Target, saposin B-type domain-containing protein from Aspergillaceae: MKLTLLTMLSALSVTWAIPFTSGADNVLARRDAECDFCKDVNGRMIQEIGNFRTEEKIVSTLENICSLYKRSEQSKCDNFIEKNANELIHILVEESDPSAACTLLGSCV
Starting nanobody, numbered sequentially along the chain: QVQLVESGGGLVQAGGSLRLSCAASRRSLFLYNIAWFRQAPGKEREFVAKISWDGGSTTYGDSVKGRFTISRDNAEYLVYLQMDSLKPEDTAVYYCAAIILTYDSTRPSDYHYWGQGTQVTVSS

Structure prediction before any mutation:
Amino acid sequence: MKLTLLTMLSALSVTWAIPFTSGADNVLARRDAECDFCKDVNGRMIQEIGNFRTEEKIVSTLENICSLYKRSEQSKCDNFIEKNANELIHILVEESDPSAACTLLGSCV
Amino acid sequence: QVQLVESGGGLVQAGGSLRLSCAASRRSLFLYNIAWFRQAPGKEREFVAKISWDGGSTTYGDSVKGRFTISRDNAEYLVYLQMDSLKPEDTAVYYCAAIILTYDSTRPSDYHYWGQGTQVTVSS
Repeated sequence: MKLTLLTMLSALSVTWAIPFTSGADNVLARRDAECDFCKDVNGRMIQEIGNFRTEEKIVSTLENICSLYKRSEQSKCDNFIEKNANELIHILVEESDPSAACTLLGSCV
Repeated sequence: QVQLVESGGGLVQAGGSLRLSCAASRRSLFLYNIAWFRQAPGKEREFVAKISWDGGSTTYGDSVKGRFTISRDNAEYLVYLQMDSLKPEDTAVYYCAAIILTYDSTRPSDYHYWGQGTQVTVSS
């Protein structure tokens, strides 16, 4: 018999320590990961675009940005770019803060 | 930079069919609206058909409406031009061209990336 019973038999003290039992915790962890990935991509985008924020430069950067990721993450990067390409072009013409860009995309709160 | 390569051209009898393919060198084809243009000897490039980056919108030149169909497969990085009911006046070099997805145009001068072209010859 597991002593986590004490957590299971008396639910009082476990409310703060049970990460596996909360769907809200899983949703928050997923949203945090989506936000972090969005900021990582946009940070790399902004660095590669530099000071010339034309739609052509942004598209050129979008074409190559996923090659900067290791192969196991390239599909995730490709999906992110495919989903957001049109909006990213419009946002990154003026936005130079990755967190702000990701809030505009809805990946961050 | 996207690179485009056309294929599928050839000689065909009037009334026949051909399917042209435009292959992108990279998986970035979804960043572009794609058009087909054609050029007969001594003439300017003529708009044939265009398709939006997501495949949601197509437009055709008046001379090809009802006979040609443009489509795209972004998963395979391909754009197709199905040409049916071919006529001798369809004889030309056919070019695939790309413009970034935020623009919409039927003018050759607005397109930045071009393939080398594929010859289509329609004999009577």

All the structures and binding effects described here are computed from structure-based predictions; none has been measured.

The first candidate carries two substitutions in CDR1 of the binder, serine 28 to glycine and phenylalanine 30 to tyrosine. In the starting design, which serves as the reference, Ser28 rests against the target's Glu63, and Phe30 packs against the target's Ile81 and Glu82. The candidate outperforms the reference in silico and takes its place. Tyr30 keeps both of the old contacts and adds a hydrogen bond to the target's Asp78. Gly28 has no steady contact, while the binder's Arg27 gains a hydrogen bond to the target's Gln74. The added polar contacts are a plausible reason for the gain, but the two substitutions came together and their shares can't be separated.

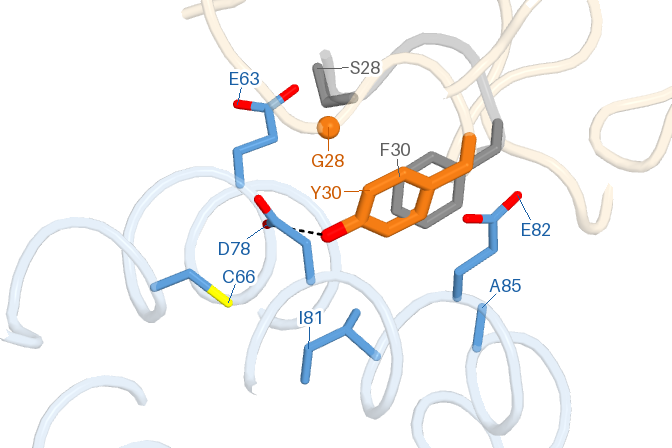
Serine 28 to glycine and phenylalanine 30 to tyrosine, with the old side chains in gray, the new ones in orange and the target's Glu63, Cys66, Asp78, Ile81, Glu82 and Ala85 in blue. These views use one predicted model apiece and draw its polar contacts as dashes; the text goes by what most predictions agree on, which may be fewer bonds.

The next candidate changes CDR3 of the binder with one substitution, leucine 101 to alanine. Leu101 sits against the target's Ala85, Asn86 and Ile89. Predicted affinity decreases, and the reference stays. Ala101 only grazes Asn86. Nearby binder residues shift: Trp53 now packs on Asn86, Thr102 trades its packing on Glu55 for His90, and Tyr103 forms a hydrogen bond to Glu55. These new contacts don't appear to make up for the loss, probably because alanine is too small to fill the space leucine occupied.

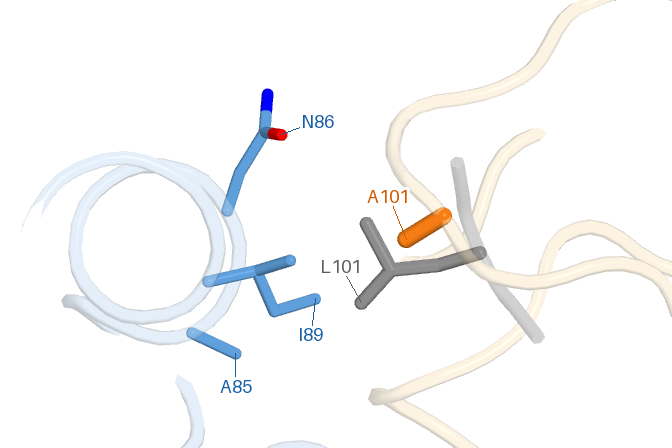
Leucine 101 to alanine, shown with the target's Ala85, Asn86 and Ile89.

Two substitutions come next, arginine 26 to lysine in CDR1 and leucine 101 to phenylalanine in CDR3. The binder's Arg26 makes a hydrogen bond to the target's Asn64, and Leu101 packs as before on Ala85, Asn86 and Ile89. This candidate ranks far worse than the reference, which is kept. Lys26 makes no steady contact with the target, and Phe101 holds Asn86 and Ile89 but not Ala85. The binder's Ile100 also loses Glu56, and its Thr102 loses Ile89. The bulk of phenylalanine may disturb its neighbors, though this pair alone can't show which substitution matters more.

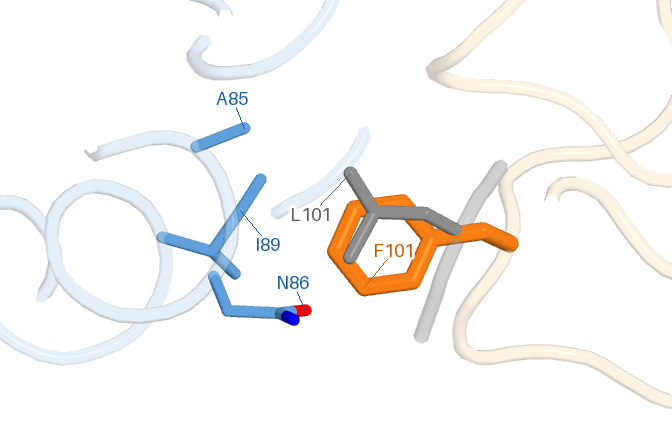
Leucine 101 to phenylalanine, shown with the target's Ala85, Asn86 and Ile89.

Another CDR1 pair follows: tyrosine 30 to phenylalanine and leucine 31 to valine. Tyr30 bonds to the target's Asp78 and packs on Ile81 and Glu82; Leu31 packs on the target's Val59, Leu62 and Glu63. By the score the candidate is far inferior, so the reference is unchanged. The prediction settles on no reliable placement for the binder, so there are no new contacts to interpret. Both changes remove something, a hydroxyl in one case and side-chain bulk in the other, and either or both could be responsible.

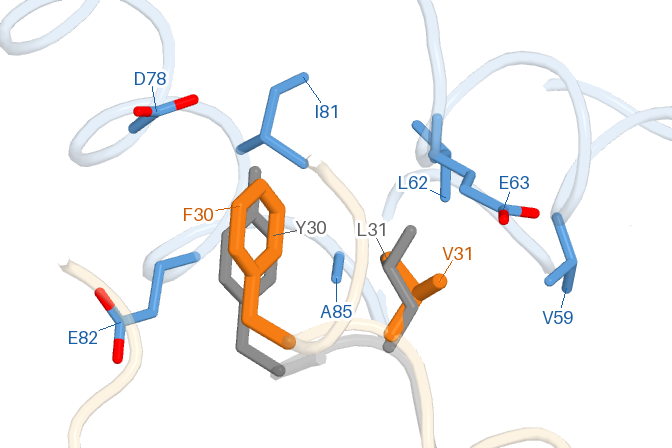
Tyrosine 30 to phenylalanine and leucine 31 to valine, shown with the target's Val59, Leu62, Glu63, Asp78, Ile81, Glu82 and Ala85.

A single CDR1 substitution is tried next, arginine 27 to lysine. Arg27 pairs its positive charge with the target's Asp78 in a salt bridge, packs on the same residue and hydrogen-bonds to Gln74. The candidate ranks level with the reference, which isn't replaced. Lys27 keeps the salt bridge and the packing on Asp78 but gives up the bond to Gln74, while the binder's Trp53 gains packing on Asn86. Retaining the positive charge opposite an acidic residue probably explains why so little changes.

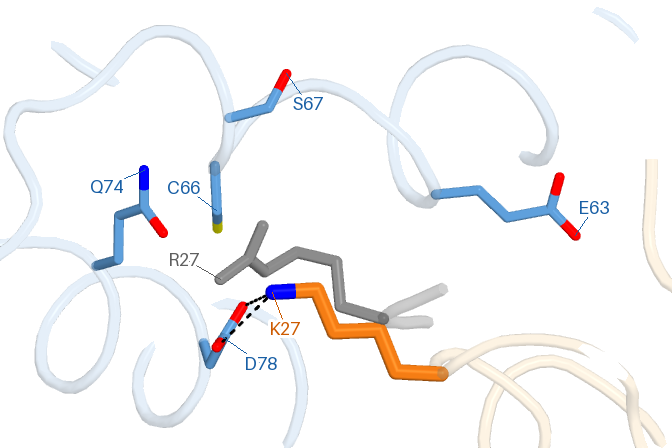
Arginine 27 to lysine, shown with the target's Glu63, Cys66, Ser67, Gln74 and Asp78.

The following candidate combines arginine 26 to leucine with leucine 101 to histidine. In the reference, Arg26 bonds to the target's Asn64, and Leu101 packs on Ala85, Asn86 and Ile89. Predicted affinity decreases sharply, and the reference carries on. No dependable pose emerges, so the contacts can't explain the result. The pair does remove a polar side chain from one site and put a more polar one in a largely greasy contact at the other, which may be a poor match at both.

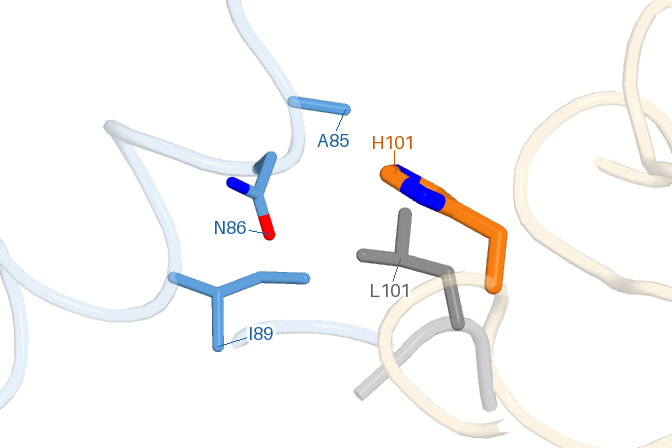
Leucine 101 to histidine, shown with the target's Ala85, Asn86 and Ile89.

Leucine 31 to methionine and tyrosine 103 to glutamine are then tested together. Leu31, in CDR1, packs on the target's Val59, Leu62 and Glu63; Tyr103, in CDR3, hydrogen-bonds to Glu56. The candidate underperforms the reference in silico and is dropped. Met31 reaches all three of leucine's partners, but Gln103 merely brushes Glu55 and Glu56, and the binder's Arg27 loses its bond to Gln74. Fewer polar contacts may account for the drop, although methionine's part in it remains unknown.

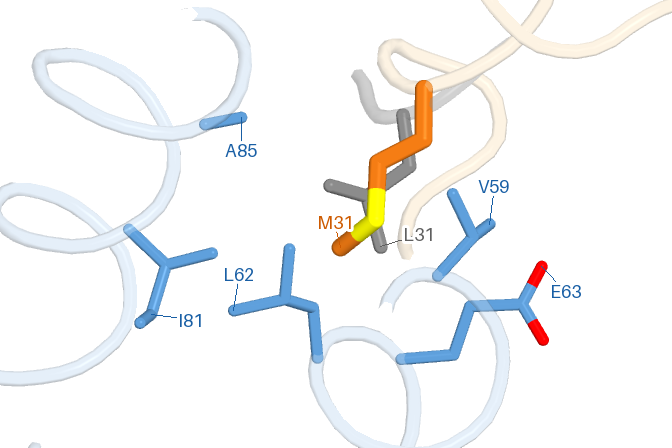
Leucine 31 to methionine, shown with the target's Val59, Leu62, Glu63, Ile81 and Ala85.

CDR1 changes twice in the next candidate, with arginine 26 to threonine and leucine 31 to isoleucine. Arg26 supplies the hydrogen bond to the target's Asn64, and Leu31 the packing on Val59, Leu62 and Glu63. It ranks worse, leaving the reference in place. Ile31 retains its predecessor's contacts, whereas Thr26 lightly touches Glu63 and no longer bonds to Asn64. In CDR3, Ile100 loses Glu55 and Glu56 while Tyr103 gains a bond to Glu55. Threonine is much shorter than arginine, which may be why the Asn64 bond is gone.

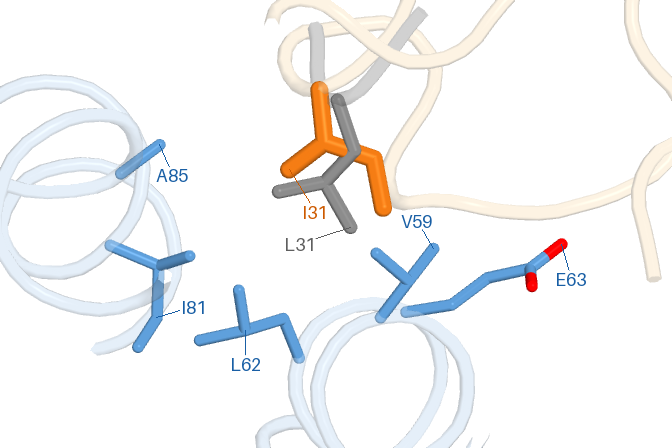
Leucine 31 to isoleucine, shown with the target's Val59, Leu62, Glu63, Ile81 and Ala85.

One substitution in CDR2 follows, tryptophan 53 to tyrosine. Trp53 sits at the edge of the interface, with only light contact to the target's Glu82, Ala85 and Asn86. The candidate is superior by the score and becomes the new reference. Tyr53 still makes only light contact, now with Ala85 and Asn86. The contacts don't explain the gain.

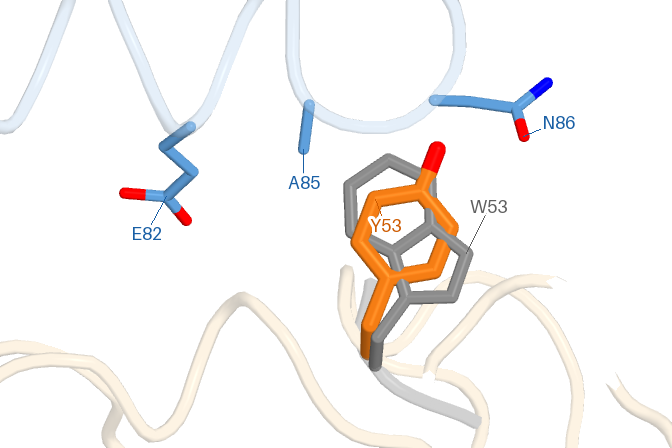
Tryptophan 53 to tyrosine, shown with the target's Glu82, Ala85 and Asn86.

Against this new reference, two prolines enter CDR1: arginine 27 to proline and tyrosine 30 to proline. Arg27 forms a salt bridge with the target's Asp78, bonds to Gln74 and also packs on Cys66; Tyr30 bonds to Asp78 and packs on Asp78, Ile81 and Glu82. The result ranks far worse, and the reference holds. The binder has no trustworthy placement in the prediction. Proline offers neither arginine's charge nor tyrosine's aromatic ring and hydroxyl, a likely reason for the failure, but the two sites can't be judged separately.

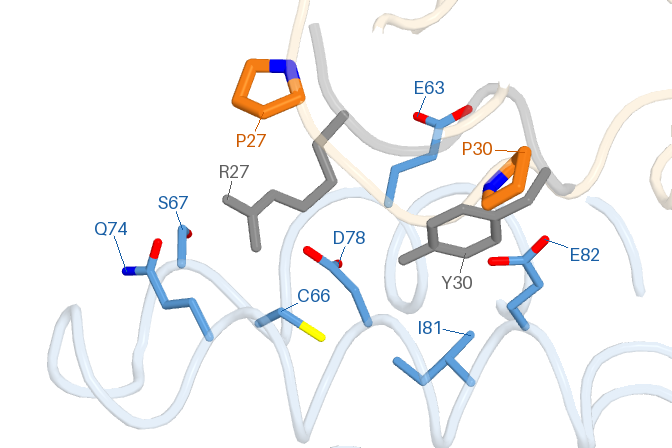
Arginine 27 to proline and tyrosine 30 to proline, with the variant laid onto the earlier design's pose, near the target's Glu63, Cys66, Ser67, Gln74, Asp78, Ile81 and Glu82.

Next comes tyrosine 32 to asparagine, alone, in CDR1. Tyr32 packs on the target's Val59 and Glu63 and also hydrogen-bonds to Glu63. In silico, the candidate underperforms by a wide margin, and the reference remains. Again there is no reliable pose to read. Asparagine is polar but lacks the aromatic ring, so lost packing is a reasonable inference, and here a single substitution is enough to cause the fall.

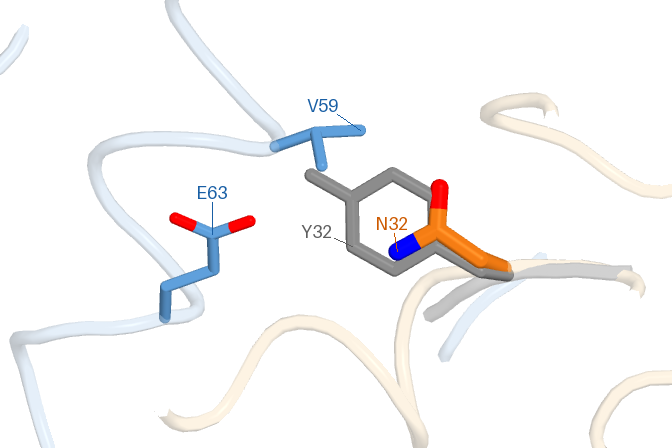
Tyrosine 32 to asparagine, with the variant laid onto the earlier design's pose, near the target's Val59 and Glu63.

Position 30 is then changed by itself, tyrosine 30 to serine. The tyrosine bonds to the target's Asp78 and packs on that residue, Ile81 and Glu82. Predicted affinity decreases, so the reference is retained. Ser30 packs only on Glu82. It has a hydroxyl but no ring, which suggests that much of tyrosine's value here lies in its size.

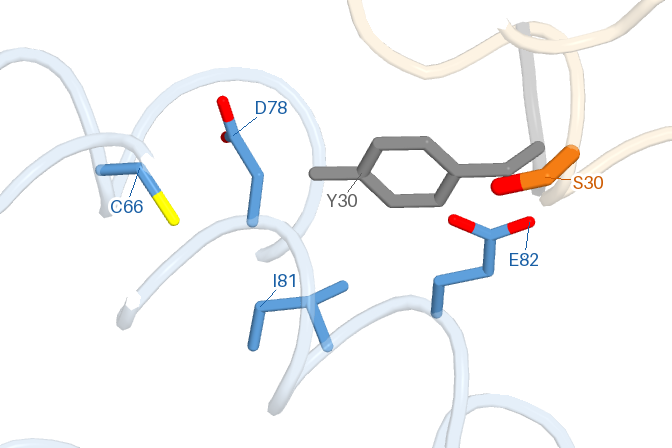
Tyrosine 30 to serine, shown with the target's Cys66, Asp78, Ile81 and Glu82.

A further CDR1 pair is arginine 26 to serine with leucine 31 to phenylalanine. Arg26 bonds to the target's Asn64; Leu31 packs on Val59, Leu62 and Glu63. The candidate is inferior by the score, and the reference stands. Phe31 keeps leucine's contacts and extends to Ile81 and Ala85, yet Ser26 only skims Glu63. The binder's Tyr30 also loses its bond to Asp78, and its Thr102 loses its packing on Ile89. More contact at position 31 evidently doesn't offset the other changes, perhaps because the larger ring crowds its surroundings.

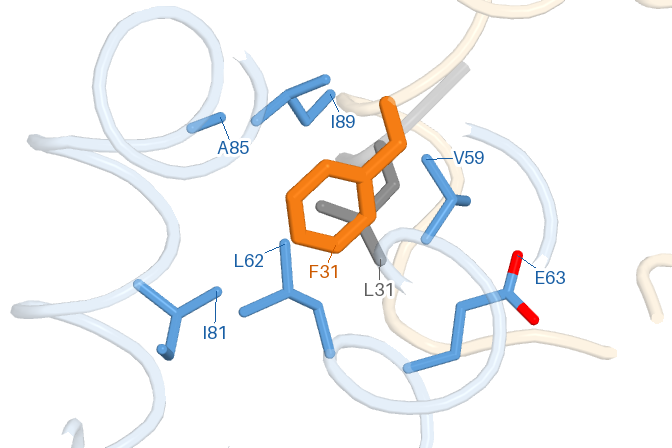
Leucine 31 to phenylalanine, shown with the target's Val59, Leu62, Glu63, Ile81, Ala85 and Ile89.

Tyrosine 30 to leucine and isoleucine 100 to phenylalanine make up the next candidate. Tyr30 touches the target's Asp78, Ile81 and Glu82, with a hydrogen bond to the first; Ile100, in CDR3, packs on Glu56 and Val59. It ranks far below the reference, which is kept. No confident arrangement is predicted. Leucine can't replace tyrosine's polar contact, but how much of the loss belongs to Phe100 is unknown.

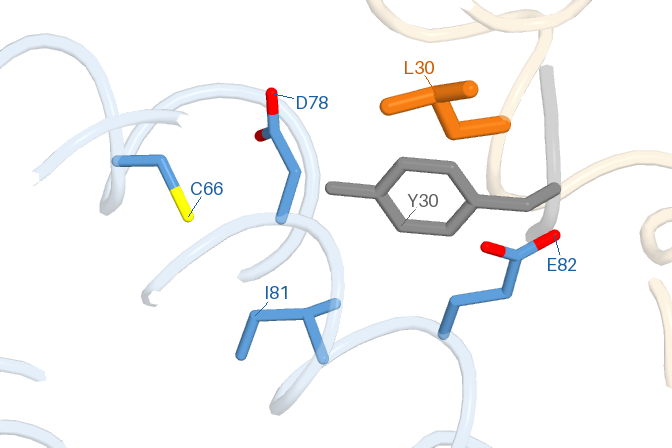
Tyrosine 30 to leucine, shown with the target's Cys66, Asp78, Ile81 and Glu82.

Leucine 101 to phenylalanine now appears on its own. Leu101 packs on the target's Ala85, Asn86 and Ile89. Predicted affinity decreases greatly, and the reference is unchanged. Phe101 still packs on all three residues, but its neighbors in the binder lose contacts: Leu31 with Val59, Ile100 with Glu56 and Thr102 with Ile89. The larger side chain probably fits only by displacing them.

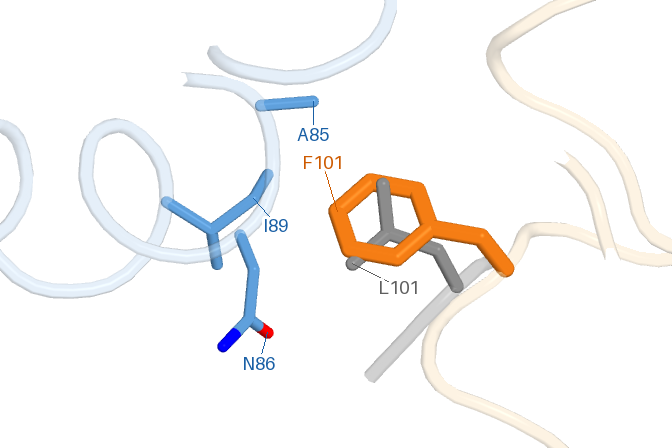
Leucine 101 to phenylalanine, shown with the target's Ala85, Asn86 and Ile89.

Two substitutions follow, arginine 27 to lysine in CDR1 and tyrosine 103 to arginine in CDR3. Arg27 packs on the target's Cys66 and Asp78, bonds to Gln74 and forms a salt bridge with Asp78; Tyr103 has only a light touch on Glu55. The candidate outperforms the reference in silico and replaces it. Lys27 keeps its packing and salt bridge with Asp78, and Arg103 forms salt bridges with Glu55 and Glu56, although Tyr30 loses its bond to Asp78. Placing a positive charge beside two acidic residues is the likely source of the gain, since the lysine change alone made no difference earlier, in a slightly different background.

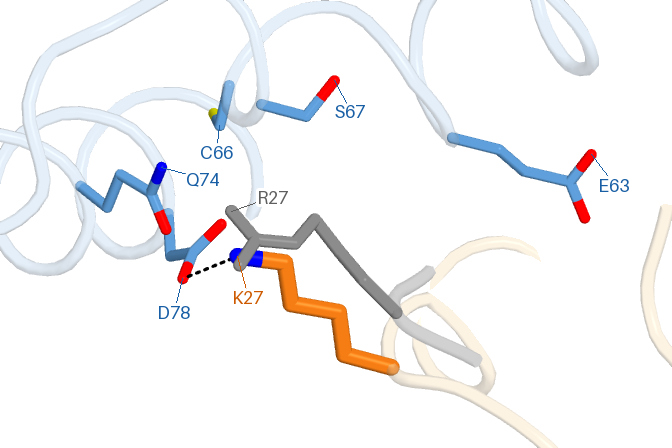
Arginine 27 to lysine, shown with the target's Glu63, Cys66, Ser67, Gln74 and Asp78.

In the last candidate, tyrosine 32 to threonine in CDR1 joins tyrosine 53 to threonine in CDR2. Tyr32 packs on the target's Val59 and bonds to and packs on Glu63; Tyr53 lightly touches Asn86. This ranks far worse, and the reference is final. The prediction gives no dependable pose. Losing the ring at position 32 could be enough, as the asparagine result suggests, so the effect of Thr53 stays open.

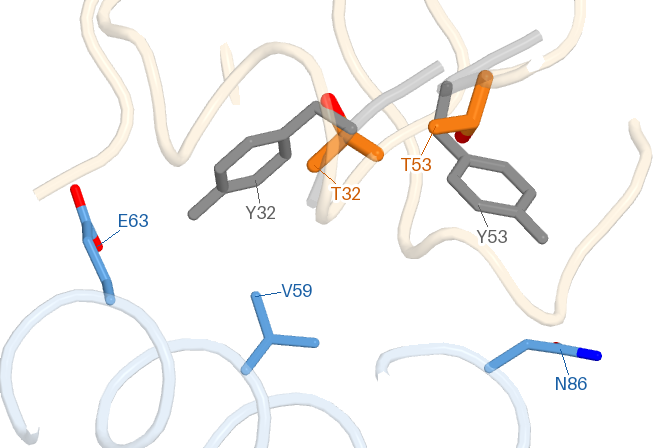
Tyrosine 32 to threonine and tyrosine 53 to threonine, shown with the target's Val59, Glu63 and Asn86.

The best design overall therefore carries Lys27, Gly28, Tyr30, Tyr53 and Arg103, and it ranks far better than the starting nanobody by prediction: QVQLVESGGGLVQAGGSLRLSCAASRKGLYLYNIAWFRQAPGKEREFVAKISYDGGSTTYGDSVKGRFTISRDNAEYLVYLQMDSLKPEDTAVYYCAAIILTRDSTRPSDYHYWGQGTQVTVSS

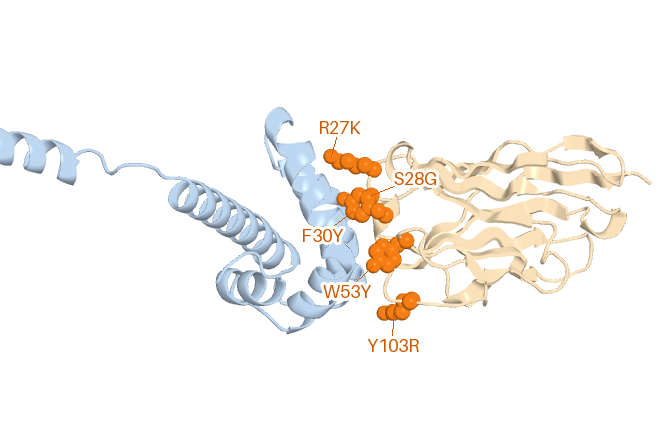
The whole final complex, with the target in pale blue, the binder in pale orange and the side chains that differ from the start as orange spheres.

The predictions favor a binder that pairs greasy and aromatic side chains with positive charges, to suit a helical surface where hydrophobic residues sit among many acidic ones. Tyr32 looks essential: it packs on the target's Val59 and Glu63, and asparagine alone is enough to undo it. Position 30 wants a tyrosine, mainly for its packing on Ile81 and Glu82. Serine does worse there, and the hydrogen bond to Asp78 seems dispensable, since the final design lacks it. Position 101 wants leucine, as alanine is too small and phenylalanine too disruptive.

Leucine at 31 and arginine at 26 are also best kept, though with less certainty, because every replacement at either site was tested alongside another change. Position 27 needs a positive charge facing Asp78, and lysine and arginine serve about equally well. An arginine at 103 is favored opposite Glu55 and Glu56. Tyrosine is preferred over tryptophan at 53 for reasons the contacts don't reveal, and glycine at 28 is tolerated, its own effect never having been isolated. What to avoid is proline in CDR1 at 27 and 30, small or purely polar replacements for the tyrosines at 30 and 32, and extra bulk at 101.